# Fitting a nanobody to a helix and its neighbouring strands

The surface covered by this nanobody consisted of an acidic stretch of helix, the loop after it, and a nearby pair of strands with their connecting loop. It belonged to guanosine polyphosphate pyrophosphohydrolase from Actinomycetes. Nothing was measured in a laboratory: the structures were predicted, and each outcome was a computed judgment of the interface.

Target sequence: MTALNLLVVYTDRLAECRDFYSELGLDLVAEKHGDGPEHYAAVLADGAVIEFYPAGDRPPTGRLRLGLSVAGAQSRTVRDPDGRTVVVNGV

Starting nanobody: QVQLQESGGGLVQAGGSLRLSCAASGQTFSDYNIGWFRQAPGKEREFVALISRSGIFTYYADSVQGRFTISRDNAETTVYLQMNSLKPEDTAVYYCAALRSIARIRGGAADYWGQGTQVTVSS

This is the structural model for those sequences.
């Protein structure tokens, strides 16, 4: 059985992504591992982790479509700060 | 510190409509997600609706989905709850709440609460 357990998104708009995904209900926590950059992580309902990292001098993740099931949310399709399509399925 | 003042409650017949208002003062209105909760006599306070601080996302309890609409007016620093197709089971004291984190919406944790406004729906 294969399951997704980690997704890392590299972005030039870290603070904006933090705010956007927090408003979507992710409990994003600031983390820092050793000498690495500060980033944000949230644990999803199934235990999978999504993280947002600054891209720094490397290419950002770029185009990615996300589908998220969000309790109580009005279903809709929106764009995140980097222009990614986020499909919100209210459950 | 944020201060919240509810208004618009009252007595209405089943099937009718009411619009509740939550006026905010004090700290910056745009920093907070604003929610409505309700409490009927002898019951626990329950979540009703929330609008995110940007206004992009709205959230509803299953029991009010399709009947209630939450909106915000940043110019007036006010959040509204339009309640349509009201039922006797909607009778409760309705509370406005300001929250920094949406992740804890179902736990009923809020940074600030209003004093409440009574809504009574007669059959």

Numbering ran sequentially along each chain, without an antibody scheme. In the binder's CDR2 loop, Ser52, Arg53 and Ser54 surrounded target Glu23, while Phe57 lay against target Phe20, Glu23, Leu24 and Val78. Binder Thr58, Tyr59 and Tyr60 followed the target loop from Gly72 to Gln74. From CDR3, Ile102 met target Glu23 and Gly25, and Ala103 met target Asp27.

Each variant carried substitutions in the parent sequence, meaning the best binder design up to that point.

## CDR2 between the helix and the strands

Variant 1 changed phenylalanine 57 to tyrosine and threonine 58 to leucine, and ranked far worse than the starting design. The binder's phenyl ring had occupied a largely hydrophobic patch, where an added hydroxyl might be hard to bury. Leucine, meanwhile, could not reproduce threonine's side-chain hydrogen bond to target Gln74. No reliable pose emerged, so both explanations remained inferences.

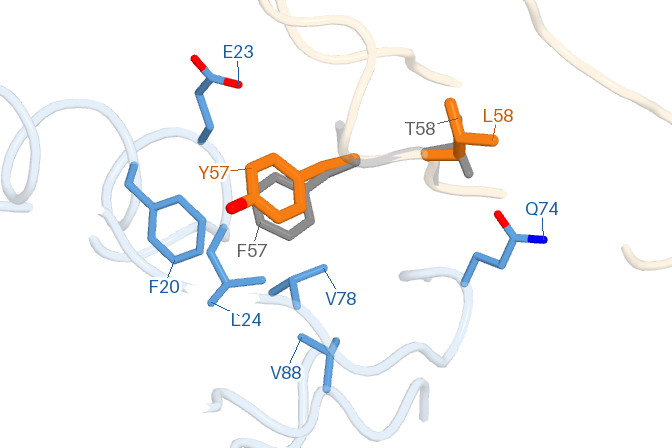
Phenylalanine 57 to tyrosine and threonine 58 to leucine, laid onto the parent pose near target Phe20, Leu24 and Gln74, with old side chains gray, new ones orange and target residues blue. Each close-up shows one of several predicted models, with close polar atoms joined by dashes; the text follows the consensus of the predictions, so the two can differ.

Variant 2, isoleucine 56 to leucine with arginine 106 to serine, ranked better and became the parent sequence. Binder Leu56 kept the backbone hydrogen bond to target Arg76 and gained contact with target Phe20, perhaps because moving the side-chain branch outward helped it reach the ring. Binder position 106, in CDR3, had no consistent target contact before or after, and binder Tyr59 lost its hydrogen bond to the backbone of target Leu24. The new packing was a plausible cause, although neither substitution was tested alone.

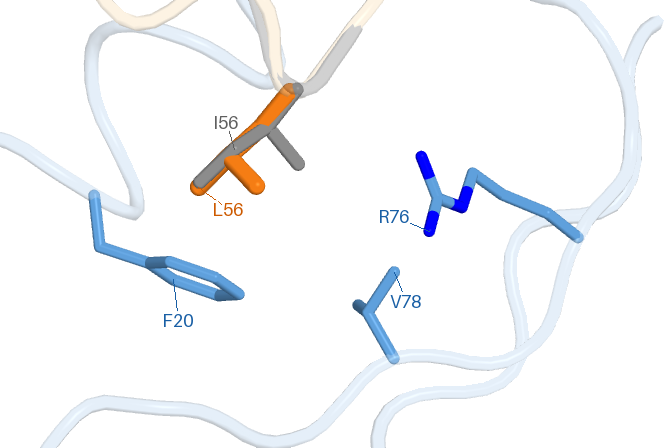
Isoleucine 56 to leucine, with target Phe20, Arg76 and Val78.

With serine 54 to arginine and threonine 58 to histidine, variant 3 underperformed the parent sequence in silico. Binder Arg54 replaced serine's side-chain hydrogen bond to target Glu23 with a salt bridge and packing, and both substituted positions kept their backbone hydrogen bonds. Binder Tyr59 regained its bond to target Leu24 but lost contact with target Val70. A new salt bridge was thus no guarantee of a better design.

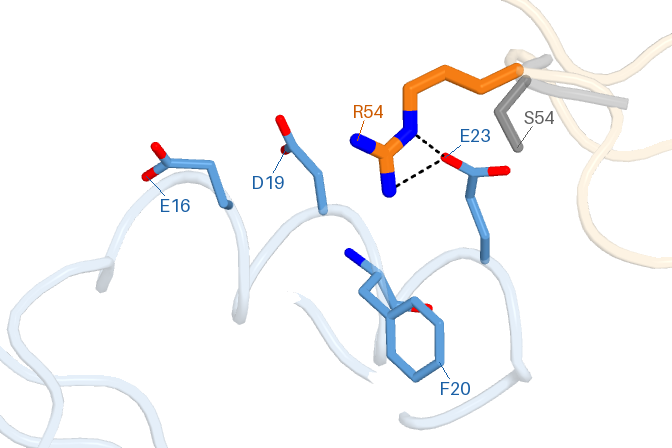
Serine 54 to arginine, with target Glu16, Asp19, Phe20 and Glu23.

## Binder Tyr59 and its CDR2 neighbours

Variant 4 combined leucine 56 to glutamate with tyrosine 59 to leucine, a pair expected to hurt greatly. Binder Tyr59 had linked two parts of the target, hydrogen bonding to the Glu23 backbone while resting against Val70, Gly72 and Ala73. Leucine lacked both its reach and its hydroxyl, and glutamate would have brought negative charge beside target Phe20 on an already acidic helix. The binder could no longer be placed with confidence.

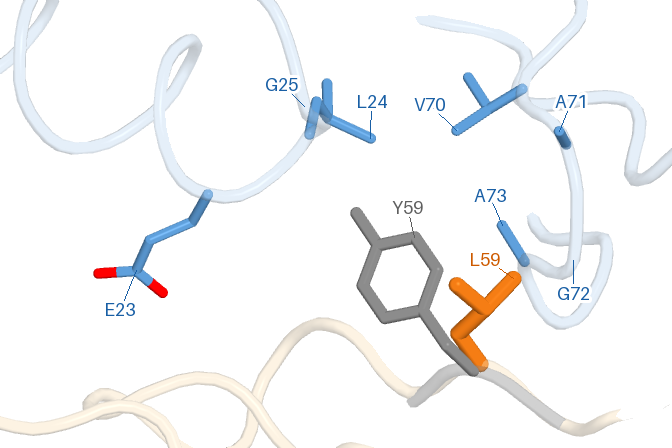
Tyrosine 59 to leucine, laid onto the parent pose near target Glu23, Val70, Gly72 and Ala73.

Arginine 53 to lysine and tyrosine 59 to aspartate made variant 5 rank far worse. Binder Arg53 had formed salt bridges with target Asp19 and Glu23. Lysine preserved the charge, but its single amino group may have been less able to span two carboxylates, while aspartate removed the aromatic surface at position 59. The predicted complex was too uncertain to show new contacts.

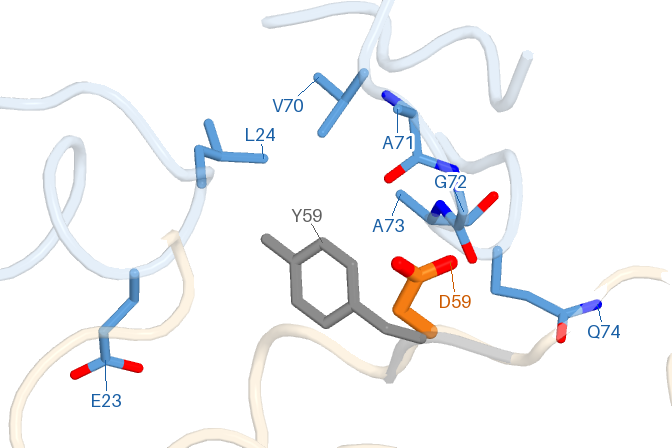
Tyrosine 59 to aspartate, overlaid on the parent pose beside target Glu23, Val70 and Ala73.

Variant 6 changed phenylalanine 57 to arginine and tyrosine 59 to leucine, and underperformed heavily in silico. Both aromatic side chains at the centre of the interface were gone, and no dependable pose remained. Arginine might have suited target Glu23, but was probably a poor partner for the target's nonpolar Phe20, Leu24 and Val78.

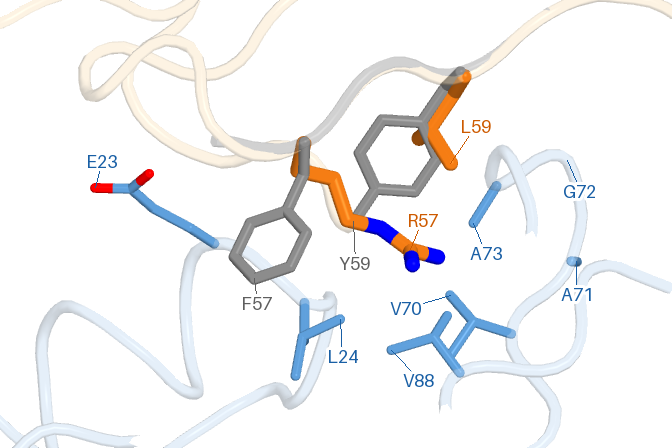
Phenylalanine 57 to arginine and tyrosine 59 to leucine, laid onto the parent pose near target Glu23, Leu24 and Val70.

## The carboxylates of target Glu23 and Asp27

In variant 7, serine 54 to arginine came with alanine 103 to aspartate, and the design ranked far worse. Binder Ala103 had touched target Asp27, so aspartate could have set two negative charges side by side. Binder Arg54 had been compatible with a defined pose in variant 3, whereas this variant had none. That cast suspicion on the aspartate without isolating it.

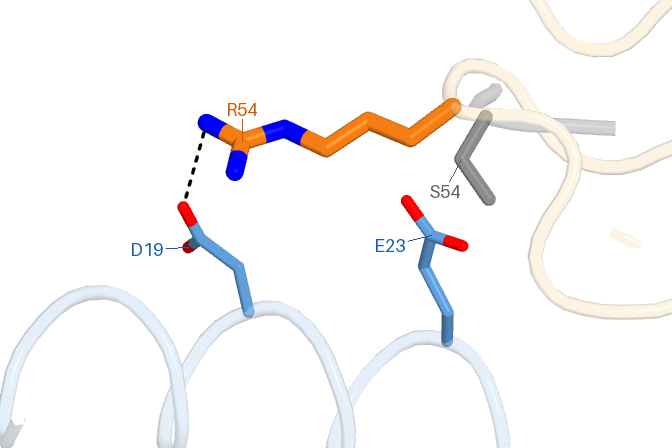
Serine 54 to arginine, with target Asp19 and Glu23.

Variant 8 carried alanine 103 to tyrosine and arginine 104 to lysine, which together were expected to hurt severely. Binder Arg104 had made no lasting target contact, so the simpler inference was that tyrosine was too bulky for alanine's place beside target Asp27. There was no trustworthy pose in which to check this.

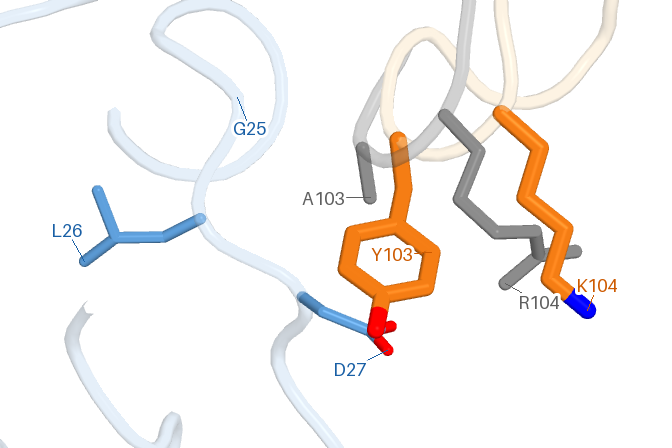
Alanine 103 to tyrosine and arginine 104 to lysine, laid onto the parent pose near target Gly25, Leu26 and Asp27.

Variant 9 changed serine 52 to threonine and alanine 103 to serine. It outperformed the parent sequence in silico, and both substitutions were carried forward. Binder Thr52 retained a hydroxyl, along with serine's hydrogen bond and packing against target Glu23, while binder Ser103 had no regular target contact. Binder Ile102 gained contact with target Gly25, and binder Arg53 stopped packing against target Glu23 but kept its salt bridges. These small exchanges did not clearly explain the gain.

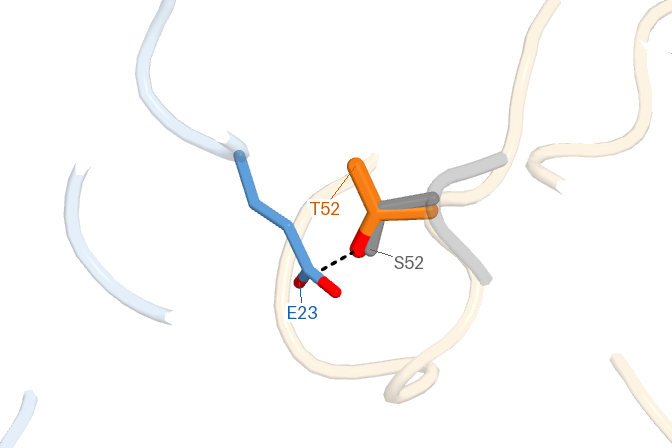
Serine 52 to threonine, with target Glu23.

Variant 10, arginine 53 to serine with leucine 56 to arginine, ranked worse than the new parent sequence. Binder Ser53 offered a hydrogen bond to target Glu23 in place of the salt bridges to target Asp19 and Glu23. Binder Arg56 kept leucine's contacts and formed its own salt bridge to Glu23, but the backbone bond between binder Thr58 and target Gln74 disappeared. Relocating the positive charge apparently did not compensate for these losses.

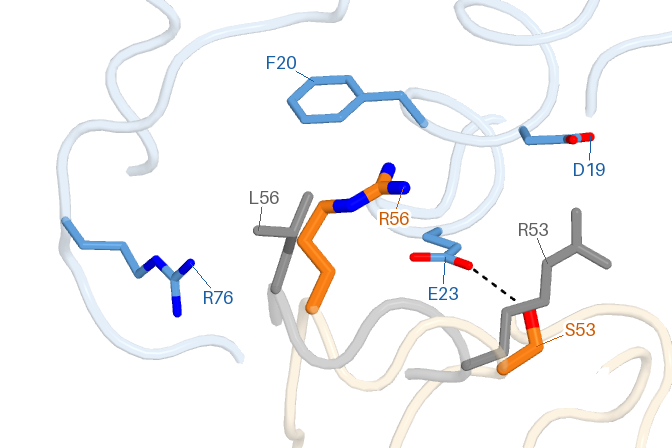
Arginine 53 to serine and leucine 56 to arginine, with target Asp19, Phe20, Glu23 and Arg76.

## The rings and nonpolar side chains around the helix

Variant 11 paired arginine 53 to methionine with tyrosine 59 to phenylalanine and underperformed by a wide margin in silico. Methionine removed the charge facing target Asp19 and Glu23, and phenylalanine removed the hydroxyl that had reached the Glu23 backbone. The binder's placement became uncertain, suggesting that similar shape was not enough at one or both positions.

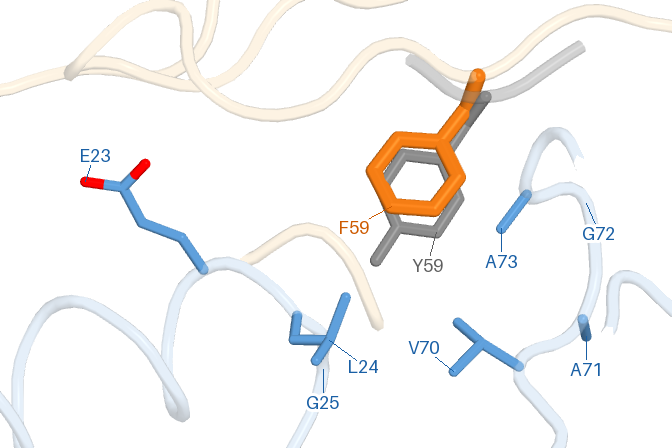
Tyrosine 59 to phenylalanine, with target Glu23, Leu24, Val70 and Gly72.

Leucine 56 to valine and phenylalanine 57 to leucine, in variant 12, were expected to hurt substantially. Both original side chains had touched target Phe20, with the ring also covering target Leu24 and Val78. The replacements were hydrophobic but smaller and may have left this patch underfilled, although no reliable pose was available to confirm it.

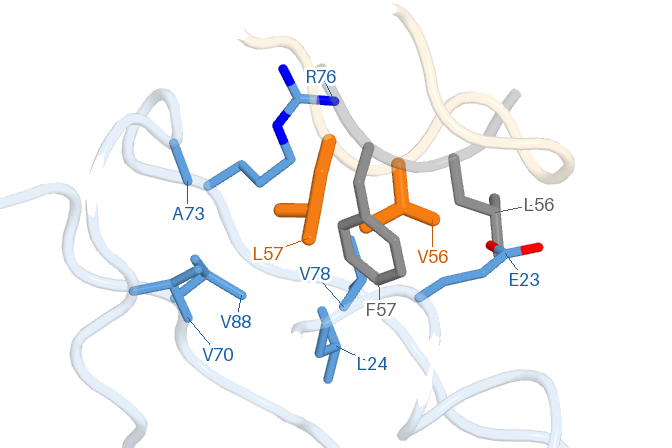
Leucine 56 to valine and phenylalanine 57 to leucine, with target Leu24, Arg76 and Val78.

Variant 13 changed phenylalanine 57 to tryptophan and isoleucine 102 to histidine, and ranked far worse. No convincing complex was predicted. Tryptophan may have overfilled the space held by the phenyl ring, or the more polar histidine may have disrupted isoleucine's fit against target Glu23, Leu24 and Gly25.

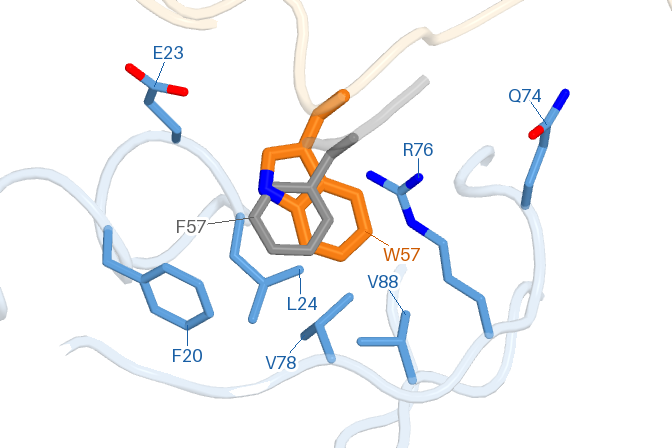
Phenylalanine 57 to tryptophan, with target Phe20, Leu24, Val78 and Val88.

With serine 54 to asparagine and tyrosine 59 to serine, variant 14 greatly underperformed in silico. Its pose was unresolved. Binder Ser59 still had a hydroxyl, but was probably too short to reach the target Glu23 backbone or cover target Val70. Asparagine may also have disturbed the close hydrogen bonding between binder position 54 and target Glu23.

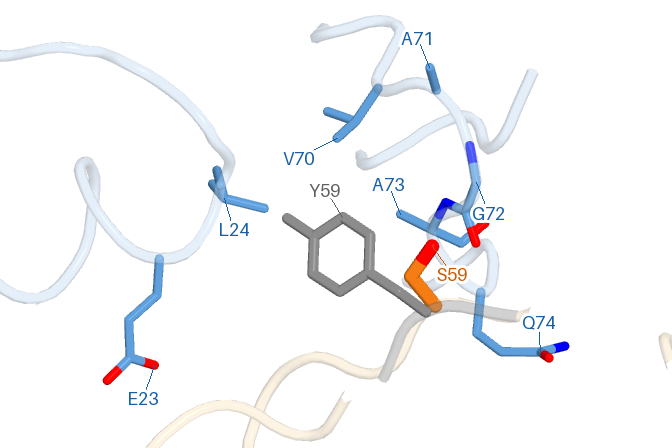
Tyrosine 59 to serine, overlaid on the parent pose beside target Glu23, Val70 and Gly72.

Variant 15, leucine 56 to phenylalanine with isoleucine 102 to leucine, ranked far worse. The original residues had rested against target Phe20 and the target stretch from Glu23 to Gly25, respectively. Both replacements stayed nonpolar, yet the binder found no assured position, which suggested that size or branching mattered at one site at least.

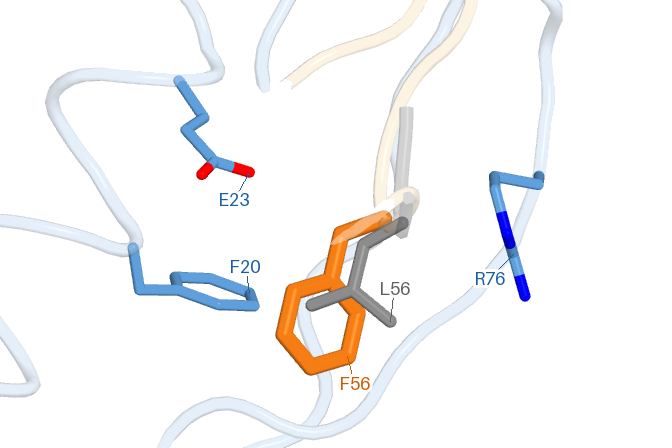
Leucine 56 to phenylalanine, with target Phe20, Glu23 and Arg76.

## The target's loops and the end of its helix

Variant 16 introduced serine 54 to threonine and tyrosine 59 to aspartate, a combination expected to hurt greatly. The binder shifted on the target. Its Thr54 touched and hydrogen bonded to target Glu23 but lost the backbone bond, while its Asp59 traded all of tyrosine's contacts for packing against target Gln74. Binder Arg53 gained contacts with target Ser22 and Glu23, as did binder Leu56 with target Asp19. However, the backbone bonds from binder Leu56, Thr58 and Tyr60 to target Arg76, Gln74 and Gly72 all broke. The tyrosine may have helped hold these segments in register.

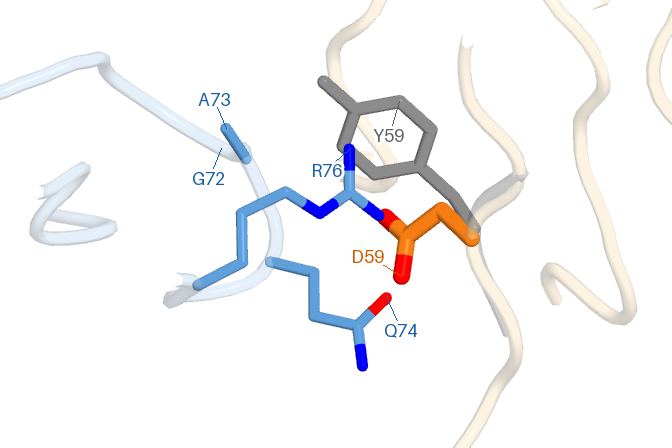
Tyrosine 59 to aspartate, with the old binder laid onto the new pose near target Gly72, Ala73, Gln74 and Arg76.

Variant 17 changed leucine 99 to proline and serine 101 to lysine, ranked better, and became the parent sequence. Neither CDR3 position had consistently touched the target. Binder Pro99 still did not, and binder Lys101 only grazed target Asp27, but binder Ser103 gained a hydrogen bond to that aspartate. Proline might have stiffened the loop in a useful shape, and lysine might have added electrostatic attraction, though their effects could not be separated.

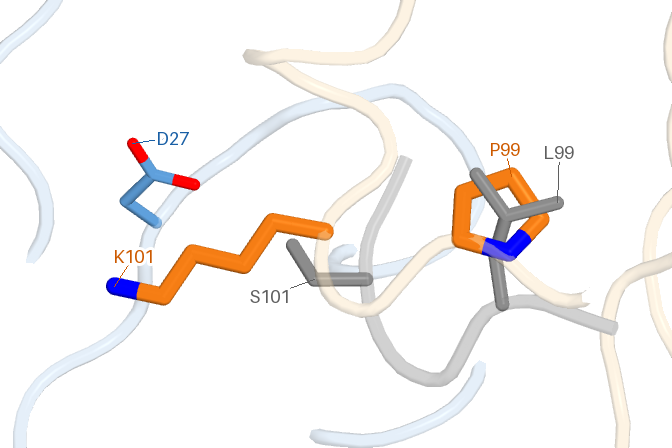
Leucine 99 to proline and serine 101 to lysine, with target Asp27.

Variant 18, serine 54 to lysine with threonine 58 to lysine, sharply underperformed that parent sequence in silico. Binder Ser54 had hydrogen bonded to target Glu23, and the backbone of binder Thr58 had paired with target Gln74. With the lysines, no credible pose was found. Despite the helix's negative charge, a long cationic side chain may have fitted poorly where a small hydroxyl had sat.

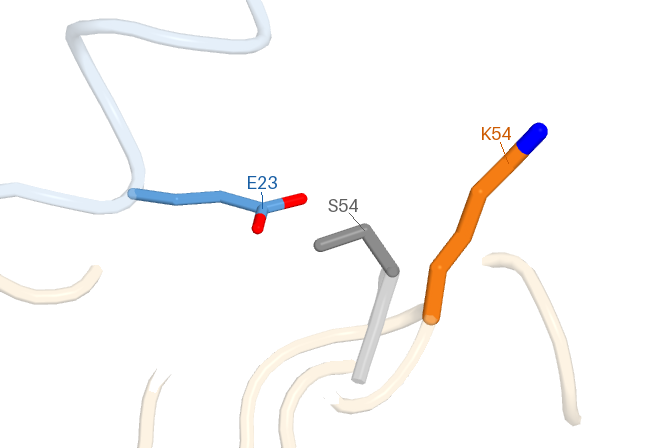
Serine 54 to lysine, laid onto the parent pose beside target Glu23.

## The interface as a whole

Variant 17 was the best design overall and ranked far better than the start, with a confidently predicted interface. It carried serine 52 to threonine, isoleucine 56 to leucine, leucine 99 to proline, serine 101 to lysine, alanine 103 to serine and arginine 106 to serine.

Final nanobody: QVQLQESGGGLVQAGGSLRLSCAASGQTFSDYNIGWFRQAPGKEREFVALITRSGLFTYYADSVQGRFTISRDNAETTVYLQMNSLKPEDTAVYYCAAPRKISRISGGAADYWGQGTQVTVSS

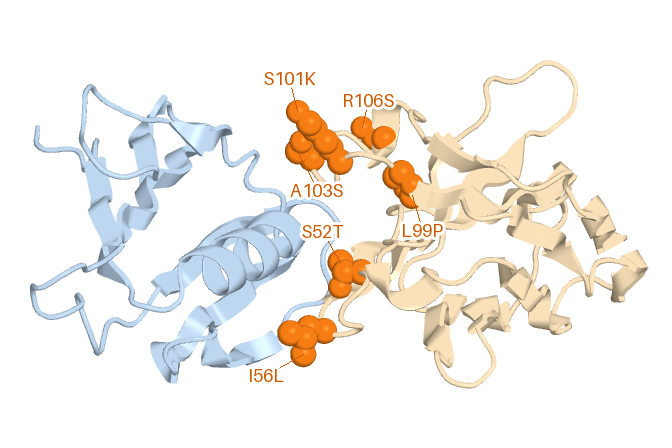
The whole final complex, with the target pale blue, the binder pale orange and the side chains that differ from the start as orange spheres.

The predictions favored a binder that surrounded target Glu23 with small hydroxyl side chains at positions 52 and 54, plus an arginine at 53 that also reached target Asp19. Beside these, they favored Leu56 against target Phe20, Phe57 on the hydrophobic patch, and Tyr59 spanning the target's helix and loop. Backbone bonds from binder positions 56, 58 and 60 completed this core, with threonine retained at 58. In CDR3, the preferred combination had Ile102 over the end of the helix and a small serine at 103 facing target Asp27, accompanied by Pro99, Lys101 and Ser106.

Because substitutions came in pairs, preferences at single positions remained inferences. Still, every variant that replaced binder Phe57 or Tyr59 ranked far worse, even with a close chemical relative. The predictions also argued against replacing binder Arg53, Thr58 or Ile102, enlarging Ser54, putting a bulky residue at 103, or bringing negative charge toward this acidic surface.